Mutational analysis of an antibody Fv modeled against a CARD domain-containing protein

The starting design was an antibody Fv that sat against a largely helical face of its target, a CARD domain-containing protein from Testudinoidea (possibly a single domain of it). All structures and binding effects were computed, and none was measured.

Target: FRHSLTILLNPAGSGGKGQQPEPSDSATGKEEEHFVDRYRVQLIERTTPVEPILDLLHGTVLDNEQYQTIRSGSTSQEKMRKLYQLMPSWNKKCKDQFYEALKAKNRFLIEDLEGN

Starting design: VH: DVQLQESGPSLVKPSQTLSLTCSVTGDLSIVDGWSWIRKFPGNRLEYMGYVFSDGPTYYNPSLKSRISITRDTSKNQYYLDLNSVTTEDTATYYCANESLDYWGQGTLVTVSA VL: DIVLTQSPATLSVTPGNSVSLSCRASQSVRSMLHWYQQKSHESPRLLIKYATTLMSGIPSRFRGRGRGTRFRLSINSVETEDFGMYFCQQNHGTPWTFGGGTKLEIK

Predicted structure:
């Protein structure tokens, strides 16, 4: 069925490409999709302001160049699209940190998306 | 603005693969991916799946392993392949961006022997 | 799958009168319910996003309301250009689904 993506932690791990299996395996109806992947469309459209979230990710998930590049977006949506372009390099820990930053800064949005 | 245009055959025989292309122009910085939707006779709409600009896909389970959505970013083209079609796949096919804000004009595909 | 049930299937109205179209979800979609208009031989046009947000360029006579499982699209003082199909769509649960549509036609 669909595979979980294996995402290498950013930053600076650029030299560390090990032998990765292909995007991946397979394909059953059991794929766990991370919250930030599942709601990518809604999070790009509805997250505002974005900069407080970036501040929480700065120095852990985002290096300084990435942080400044994302901040250069002219709208919240553009900033979020730039942030999501880094997502293929993120592991679950990075995605968890992004989820917690969203929850800390946009609690009502996260509650609306969770459906519970 | 973003402009989308579907292209491909209007007639496909049962058991063949339906292949459609979505050609995209305009400001691609305001979109994050591409969707395929179809409208059956009788006005029923079905969301088929998407591909994000960085590669991840989603497919409607109703289409199971028959569907593939791929992209060629160098050409700004996005593709739908639907395998093993039957007459029940006759529909107007639309491409759209990931959030369904921008839609192509649609292309009618008839599956007939 | 989240089923969206639209009613009525057809709504006949004289221009100048107001109408309200219903969309009911089989389970909560929170605010993630969107409204489209589709006229004959055209692609769908997004009217309202997230239940209540009117899209740029859409006349203010359109209004969306609702949350959870019950949603309505209102059109105050229907104009001749408003006739056509109306669909609700949800993107809270996968697969994303559409309602069966309401045809708005001249009386």

Residues are numbered sequentially along each chain, without an antibody numbering scheme, and binder residues are marked VH or VL.

VH D32 and VH D54 formed salt bridges with target R40, while VH F52, VH E98 and VL W96 packed around target V41. Target E45 paired with VL K49, hydrogen-bonded to VL Y50 and VH S99, and lay near VH D101. VL Y50 and VL N91 rested against target Q42. Near the target's C-terminus, VL R30, VL S31, VL M32, VL R67 and VL H92 engaged the stretch from D112 to G115. Each mutant was compared with the template, meaning the best design up to that point.

(1) VH F52→Y, in CDR-H2, lowered predicted binding. The phenylalanine had packed against target R40 and V41, whereas the tyrosine kept only R40. The binder also shifted, and VL M32 lost contact with target D112. The added hydroxyl may have been poorly accommodated beside the nonpolar valine. The starting design remained the template.

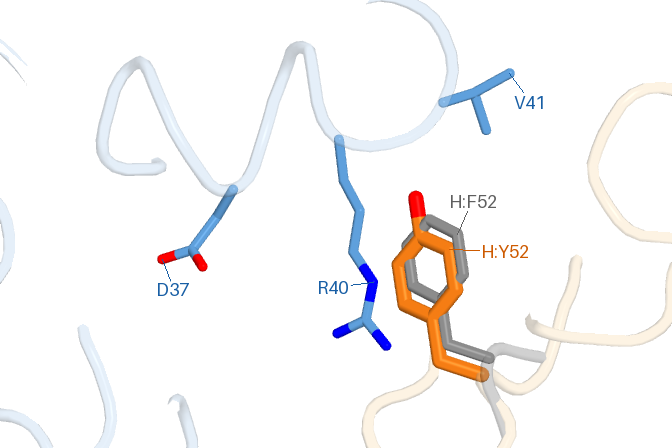
VH F52→Y beside target D37, R40 and V41, with the old side chain in gray, the new one in orange and target residues in blue. Each close-up shows one of several predicted models, with close polar atoms joined by dashes; the text goes by what most predictions agree on, which may be fewer bonds.

(2) Carrying VH S29→D, in CDR-H1, the binder was predicted to engage the target about as before. Both residues hydrogen-bonded to target R81 through their own backbone, which probably explains why the side chain mattered little. The aspartate gained no salt bridge and was not retained.

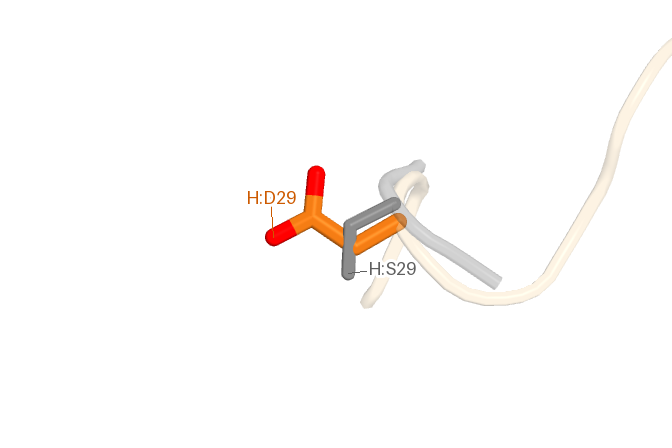
VH S29→D, with no target residue near enough to be drawn.

(3) Modeling suggested that VH F52→K, VH E98→D, VL R30→A and VL N91→S together greatly weakened binding. The mutant could not be placed reliably on the target, so its contacts were unknown. In the template, VH F52 and VH E98 had flanked target V41, VL N91 had held Q42, and VL R30 had lain against D112 and G115. A lysine near target R40 could have been repelled, and the shorter side chains could have left gaps, but no single cause was isolated. The set was discarded.

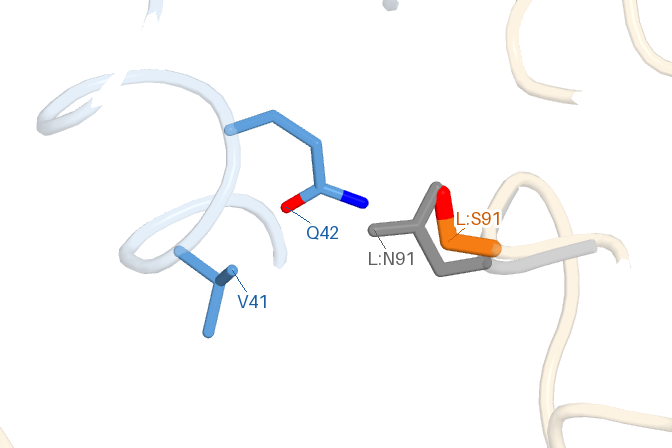
VL N91→S overlaid on the template's pose, with target V41 and Q42.

(4) With VH I30→V, VH Y50→S, VH P56→F and VH Y59→W in place, the binder roughly matched the template in predicted binding. VH V30 grazed target R81, as the isoleucine had, and neither residue at VH 50 made a lasting contact. VH F56 newly packed against target D37, and VH W59 brushed Q19 and Q20. As the binder shifted, VL R30 gained a hydrogen bond to the backbone of target D112, while VL M32 lost its packing on that residue. These peripheral changes may have been minor or may have offset one another. None was kept.

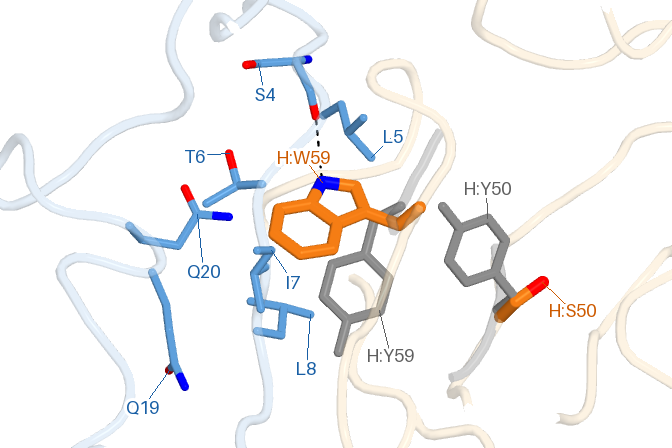
VH Y59→W and VH Y50→S, with the template overlaid on the new pose and target S4 to L8, Q19 and Q20 shown.

(5) The combination of VH I30→E, VL M32→W, VL Y50→E and VL H92→Q was predicted to be strongly detrimental, and it yielded no dependable complex. VL Y50 had spanned target Q42, E45 and R46, so a glutamate there would remove an aromatic surface and bring negative charge toward E45. Tryptophan may also have crowded the space that VL M32 filled between target Q42, D112 and L113. These explanations could not be separated from the effects of the other mutations, and the template stood.

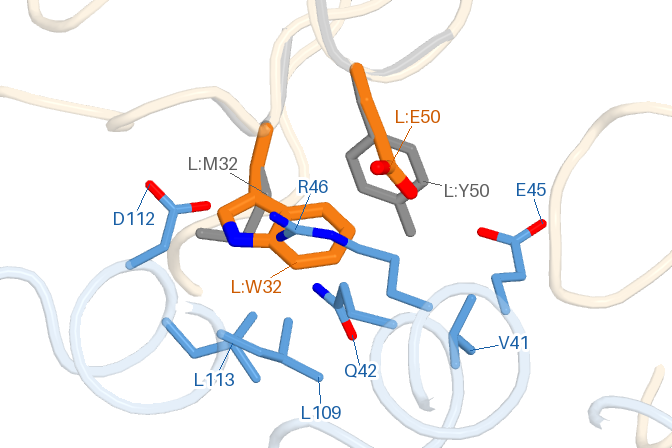
VL M32→W and VL Y50→E overlaid on the template's pose, among target V41, Q42, E45, R46, L109, D112 and L113.

(6) Introducing VH I30→A, VH V31→I, VL M32→V and VL H92→W caused a large drop in computed binding and left the binder's position uncertain. The original VH residues had only skimmed target R81. The VL residues had been more involved, with VL M32 packing on target L113 and VL H92 hydrogen-bonding to its backbone. Reshaping both might have spoiled the fit there, although the cause remained unresolved. The mutant was dropped.

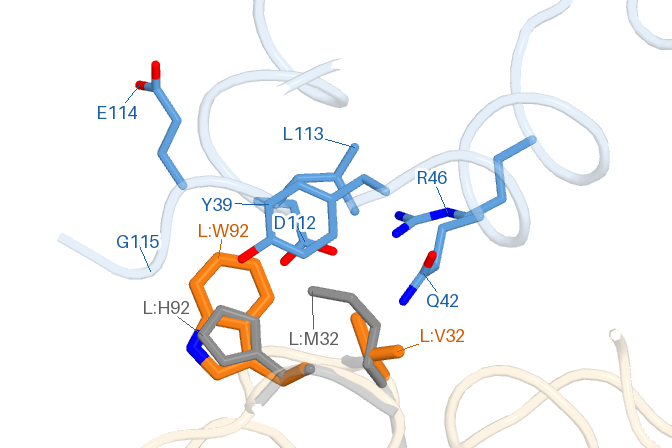
VL H92→W and VL M32→V overlaid on the template's pose, with target Y39, Q42, R46 and D112 to G115.

(7) With VH D101→S, in CDR-H3, the binder was expected to engage the target more readily. The aspartate had placed a negative charge close to target E45, whereas the small, neutral serine made only glancing contact with it. No new bond appeared, so the gain most likely came from relieving repulsion between carboxylates. This mutant became the template.

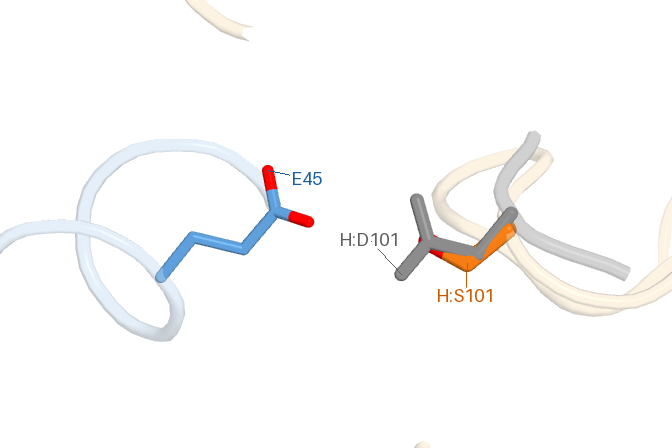
VH D101→S beside target E45.

(8) The modeled complex suggested that VH E98→D, also in CDR-H3, loosened binding. Both residues packed against target V41, but the binder shifted with the aspartate. The contacts did not explain the loss. One possibility was that glutamate's extra methylene covered the valine better while holding the charge farther from it. VH E98 was retained.

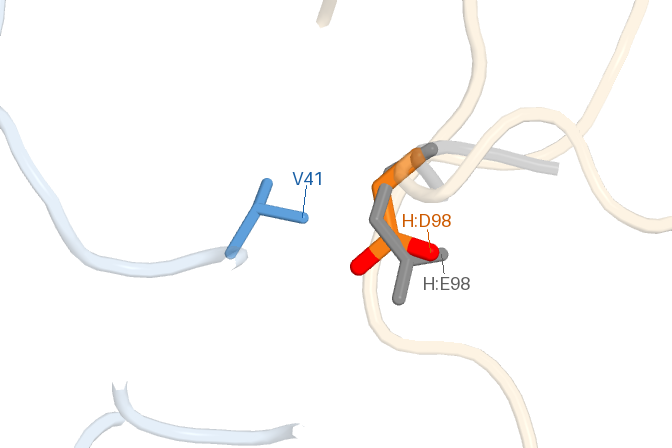
VH E98→D beside target V41.

(9) With only VL M32→V added, in CDR-L1, the binder underperformed the template in predicted binding. Methionine had packed against target Q42 and L113, while the shorter valine made only light contact with these and with R46 and D112. Its neighbors gained interactions: the backbone of VL S31 hydrogen-bonded to target D112, and VL H92 packed on L113 and bonded through its backbone to Y39. In this setting, those gains apparently did not make up for the lost packing, and the template was unchanged.

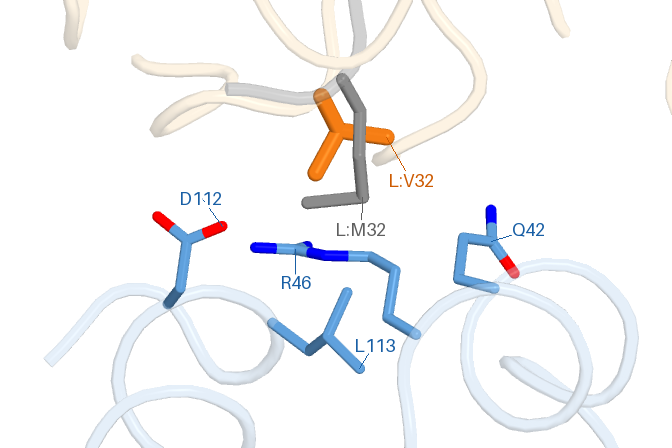
VL M32→V among target Q42, R46, D112 and L113.

(10) VH D54→S, in CDR-H2, was predicted to be roughly neutral for binding. The salt bridge with target R40 gave way to a hydrogen bond, and the serine packed against Q85 as well as P88. Elsewhere, VH I30 lost a backbone hydrogen bond to target R81. A charge thus seemed dispensable here, perhaps because VH D32 could still pair with target R40. The mutation was not adopted.

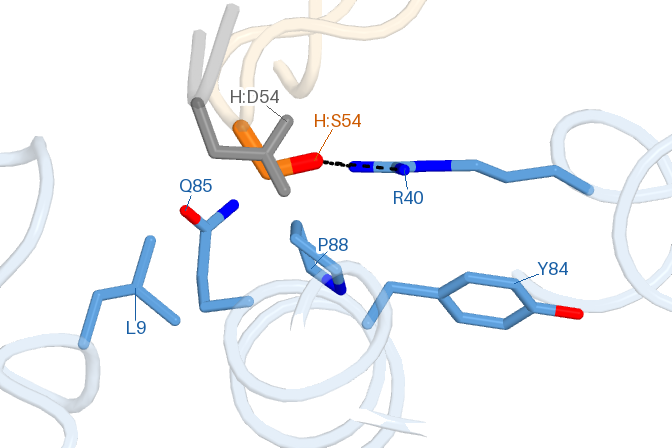
VH D54→S with target L9, R40, Y84, Q85 and P88.

(11) When VH F52→E, VH D54→N, VH Y59→M and VL R30→N were combined, predicted binding fell sharply and no trustworthy pose emerged. The set removed the ring against target R40 and V41, an acid paired with R40, and the arginine lying along D112 and G115. VH Y59 had made no stable contact. Because serine had been tolerated at VH 54, loss of the ring was a likelier cause than loss of that charge, though this was not isolated. The set was rejected.

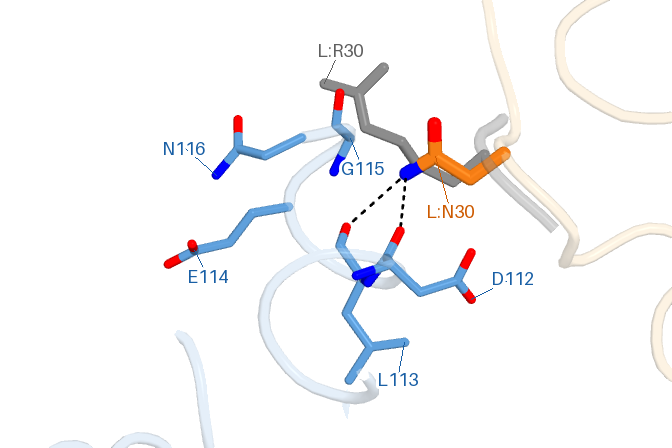
VL R30→N beside target D112, L113, E114, G115 and N116.

(12) Bearing VH Y59→R, in CDR-H2, the binder was computed to bind much as the template did. The pose moved, but neither residue held a persistent contact with the target. The position apparently lay too far out for the new charge to matter, and the tyrosine was kept.

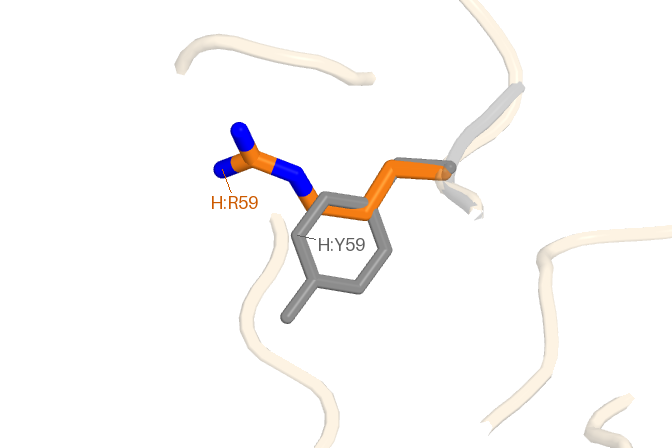
VH Y59→R, with the template overlaid on the new pose and no target residue within drawing range.

(13) Modeling indicated that VL R30→G, VL M32→V, VL T52→S and VL H92→R together tightened binding. In CDR-L3, the histidine had only hydrogen-bonded to the backbone of target L113. The arginine bonded to the backbone of both L113 and E114, packed along L113 to G115 and against Y39, and bonded to Y39 through its own backbone. VL G30 and VL V32 touched the target more lightly than their predecessors, and VL 52 remained out of contact. In addition, VL S28 bonded to the backbone of target G115, the VL S31 backbone bonded to D112, and VH D54 packed on Q85.

Since VL M32→V alone had been unfavorable, the gain presumably required its companions. Smaller CDR-L1 side chains may have let the target's tail settle against the arginine, but no single mutation could be credited. All four entered the template.

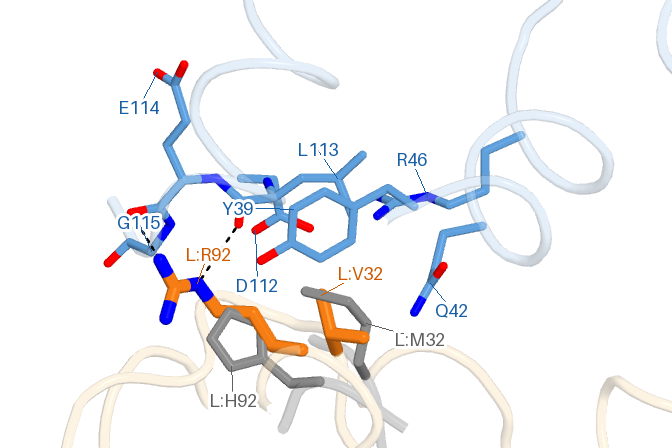
VL H92→R and VL M32→V with target Y39, Q42, R46 and D112 to G115.

(14) With VH I30→V, VH F52→E, VH S53→D and VL G30→L in place, the binder fell far short of the template in predicted binding, and its placement was unresolved. VH F52 had packed on target R40 and V41, while the other replaced residues had only brushed the target, VH I30 at R81, VH S53 at Q85 and VL G30 at D112 and G115. As in mutants 3 and 11, a charged residue replaced the phenylalanine, which again implicated that change without proving it responsible. Nothing was carried forward.

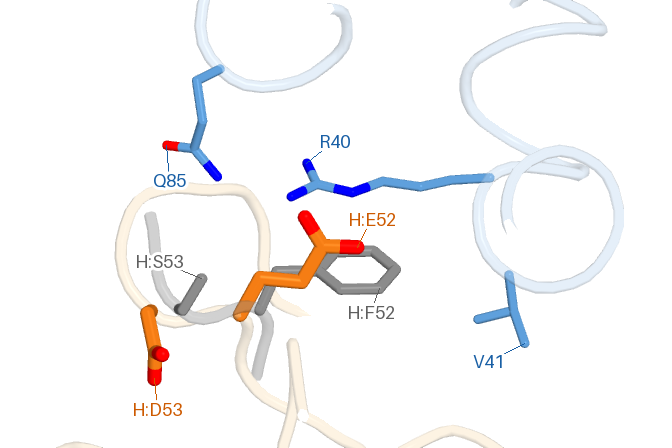
VH F52→E and VH S53→D overlaid on the template's pose, with target R40, V41 and Q85.

(15) VL S31→K, in CDR-L1, was likely detrimental to binding, according to the model. Serine had hydrogen-bonded to target D112 through both its hydroxyl and its backbone. Lysine kept only the backbone bond and formed no salt bridge, despite its complementary charge. VL S28 and VL R67 lost their bonds to the backbone of target G115 and N116, respectively, and VH D54 lost contact with Q85. The long side chain probably fitted poorly where a short hydrogen-bond donor had sufficed. The serine stayed.

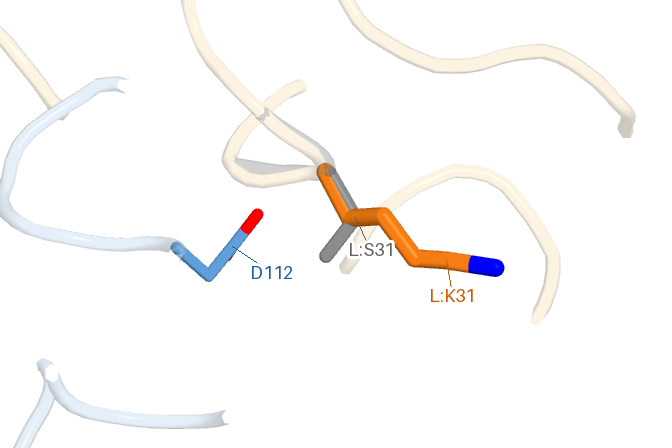
VL S31→K beside target D112, with the template overlaid on the new pose.

(16) VL T94→R, in CDR-L3, raised predicted binding. Threonine had made no sustained contact, whereas arginine reached target E33 to form a salt bridge and packed against R38. These gains apparently outweighed both the nearby positive charge of target R38 and the loss of VH D54 packing on Q85. The mutation was retained.

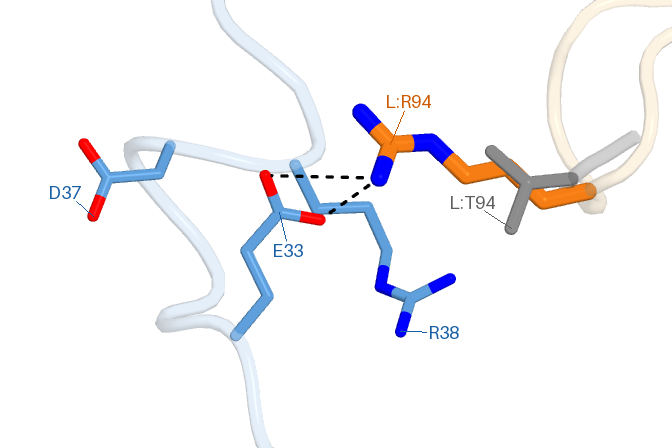
VL T94→R with target E33, D37 and R38.

Mutant 16 was the best design overall, with a confidently modeled interface and predicted binding far better than that of the starting design. It carried VH D101→S together with VL R30→G, M32→V, T52→S, H92→R and T94→R.

Final design: VH: DVQLQESGPSLVKPSQTLSLTCSVTGDLSIVDGWSWIRKFPGNRLEYMGYVFSDGPTYYNPSLKSRISITRDTSKNQYYLDLNSVTTEDTATYYCANESLSYWGQGTLVTVSA VL: DIVLTQSPATLSVTPGNSVSLSCRASQSVGSVLHWYQQKSHESPRLLIKYASTLMSGIPSRFRGRGRGTRFRLSINSVETEDFGMYFCQQNRGRPWTFGGGTKLEIK

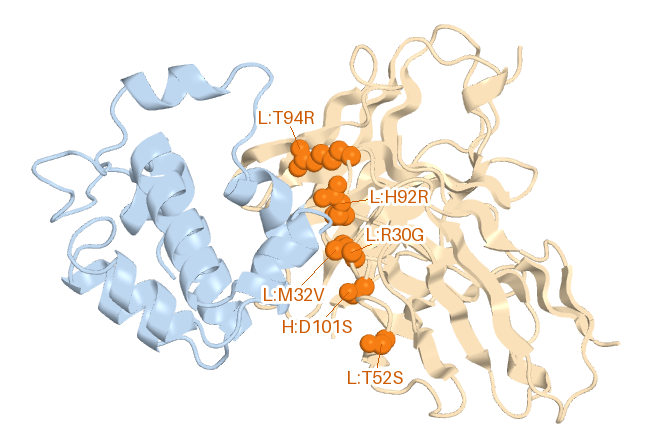
The final complex, with the target in pale blue, the binder in pale orange and side chains that differ from the start as orange spheres.

Taken together, the predictions favored a nonpolar surround for target V41, supplied by phenylalanine at VH 52, the stem of glutamate at VH 98 and tryptophan at VL 96. Target R40 was met by aspartate at VH 32 and by either aspartate or serine at VH 54. Around target Q42 and E45, the favored design kept VL K49, VL Y50 and VL N91, although these and VH D32 and VL W96 were never varied individually. Neutral serine was preferred to aspartate at VH 101.

Along the target's tail, the predictions favored a short hydrogen-bond donor at VL 31 and kept VL R67 paired with D112. Arginine at VL 92 followed the target backbone, in a combination that included small residues at VL 30 and VL 32. Arginine at VL 94 extended the interface to target E33, while the substitutions made at VH 29 and VH 59 offered little. The changes to avoid, on these predictions, were an acid near target E45, a hydroxyl or probably a charge at VH 52, a shortened side chain at VH 98, lysine at VL 31, and valine at VL 32 without accompanying changes.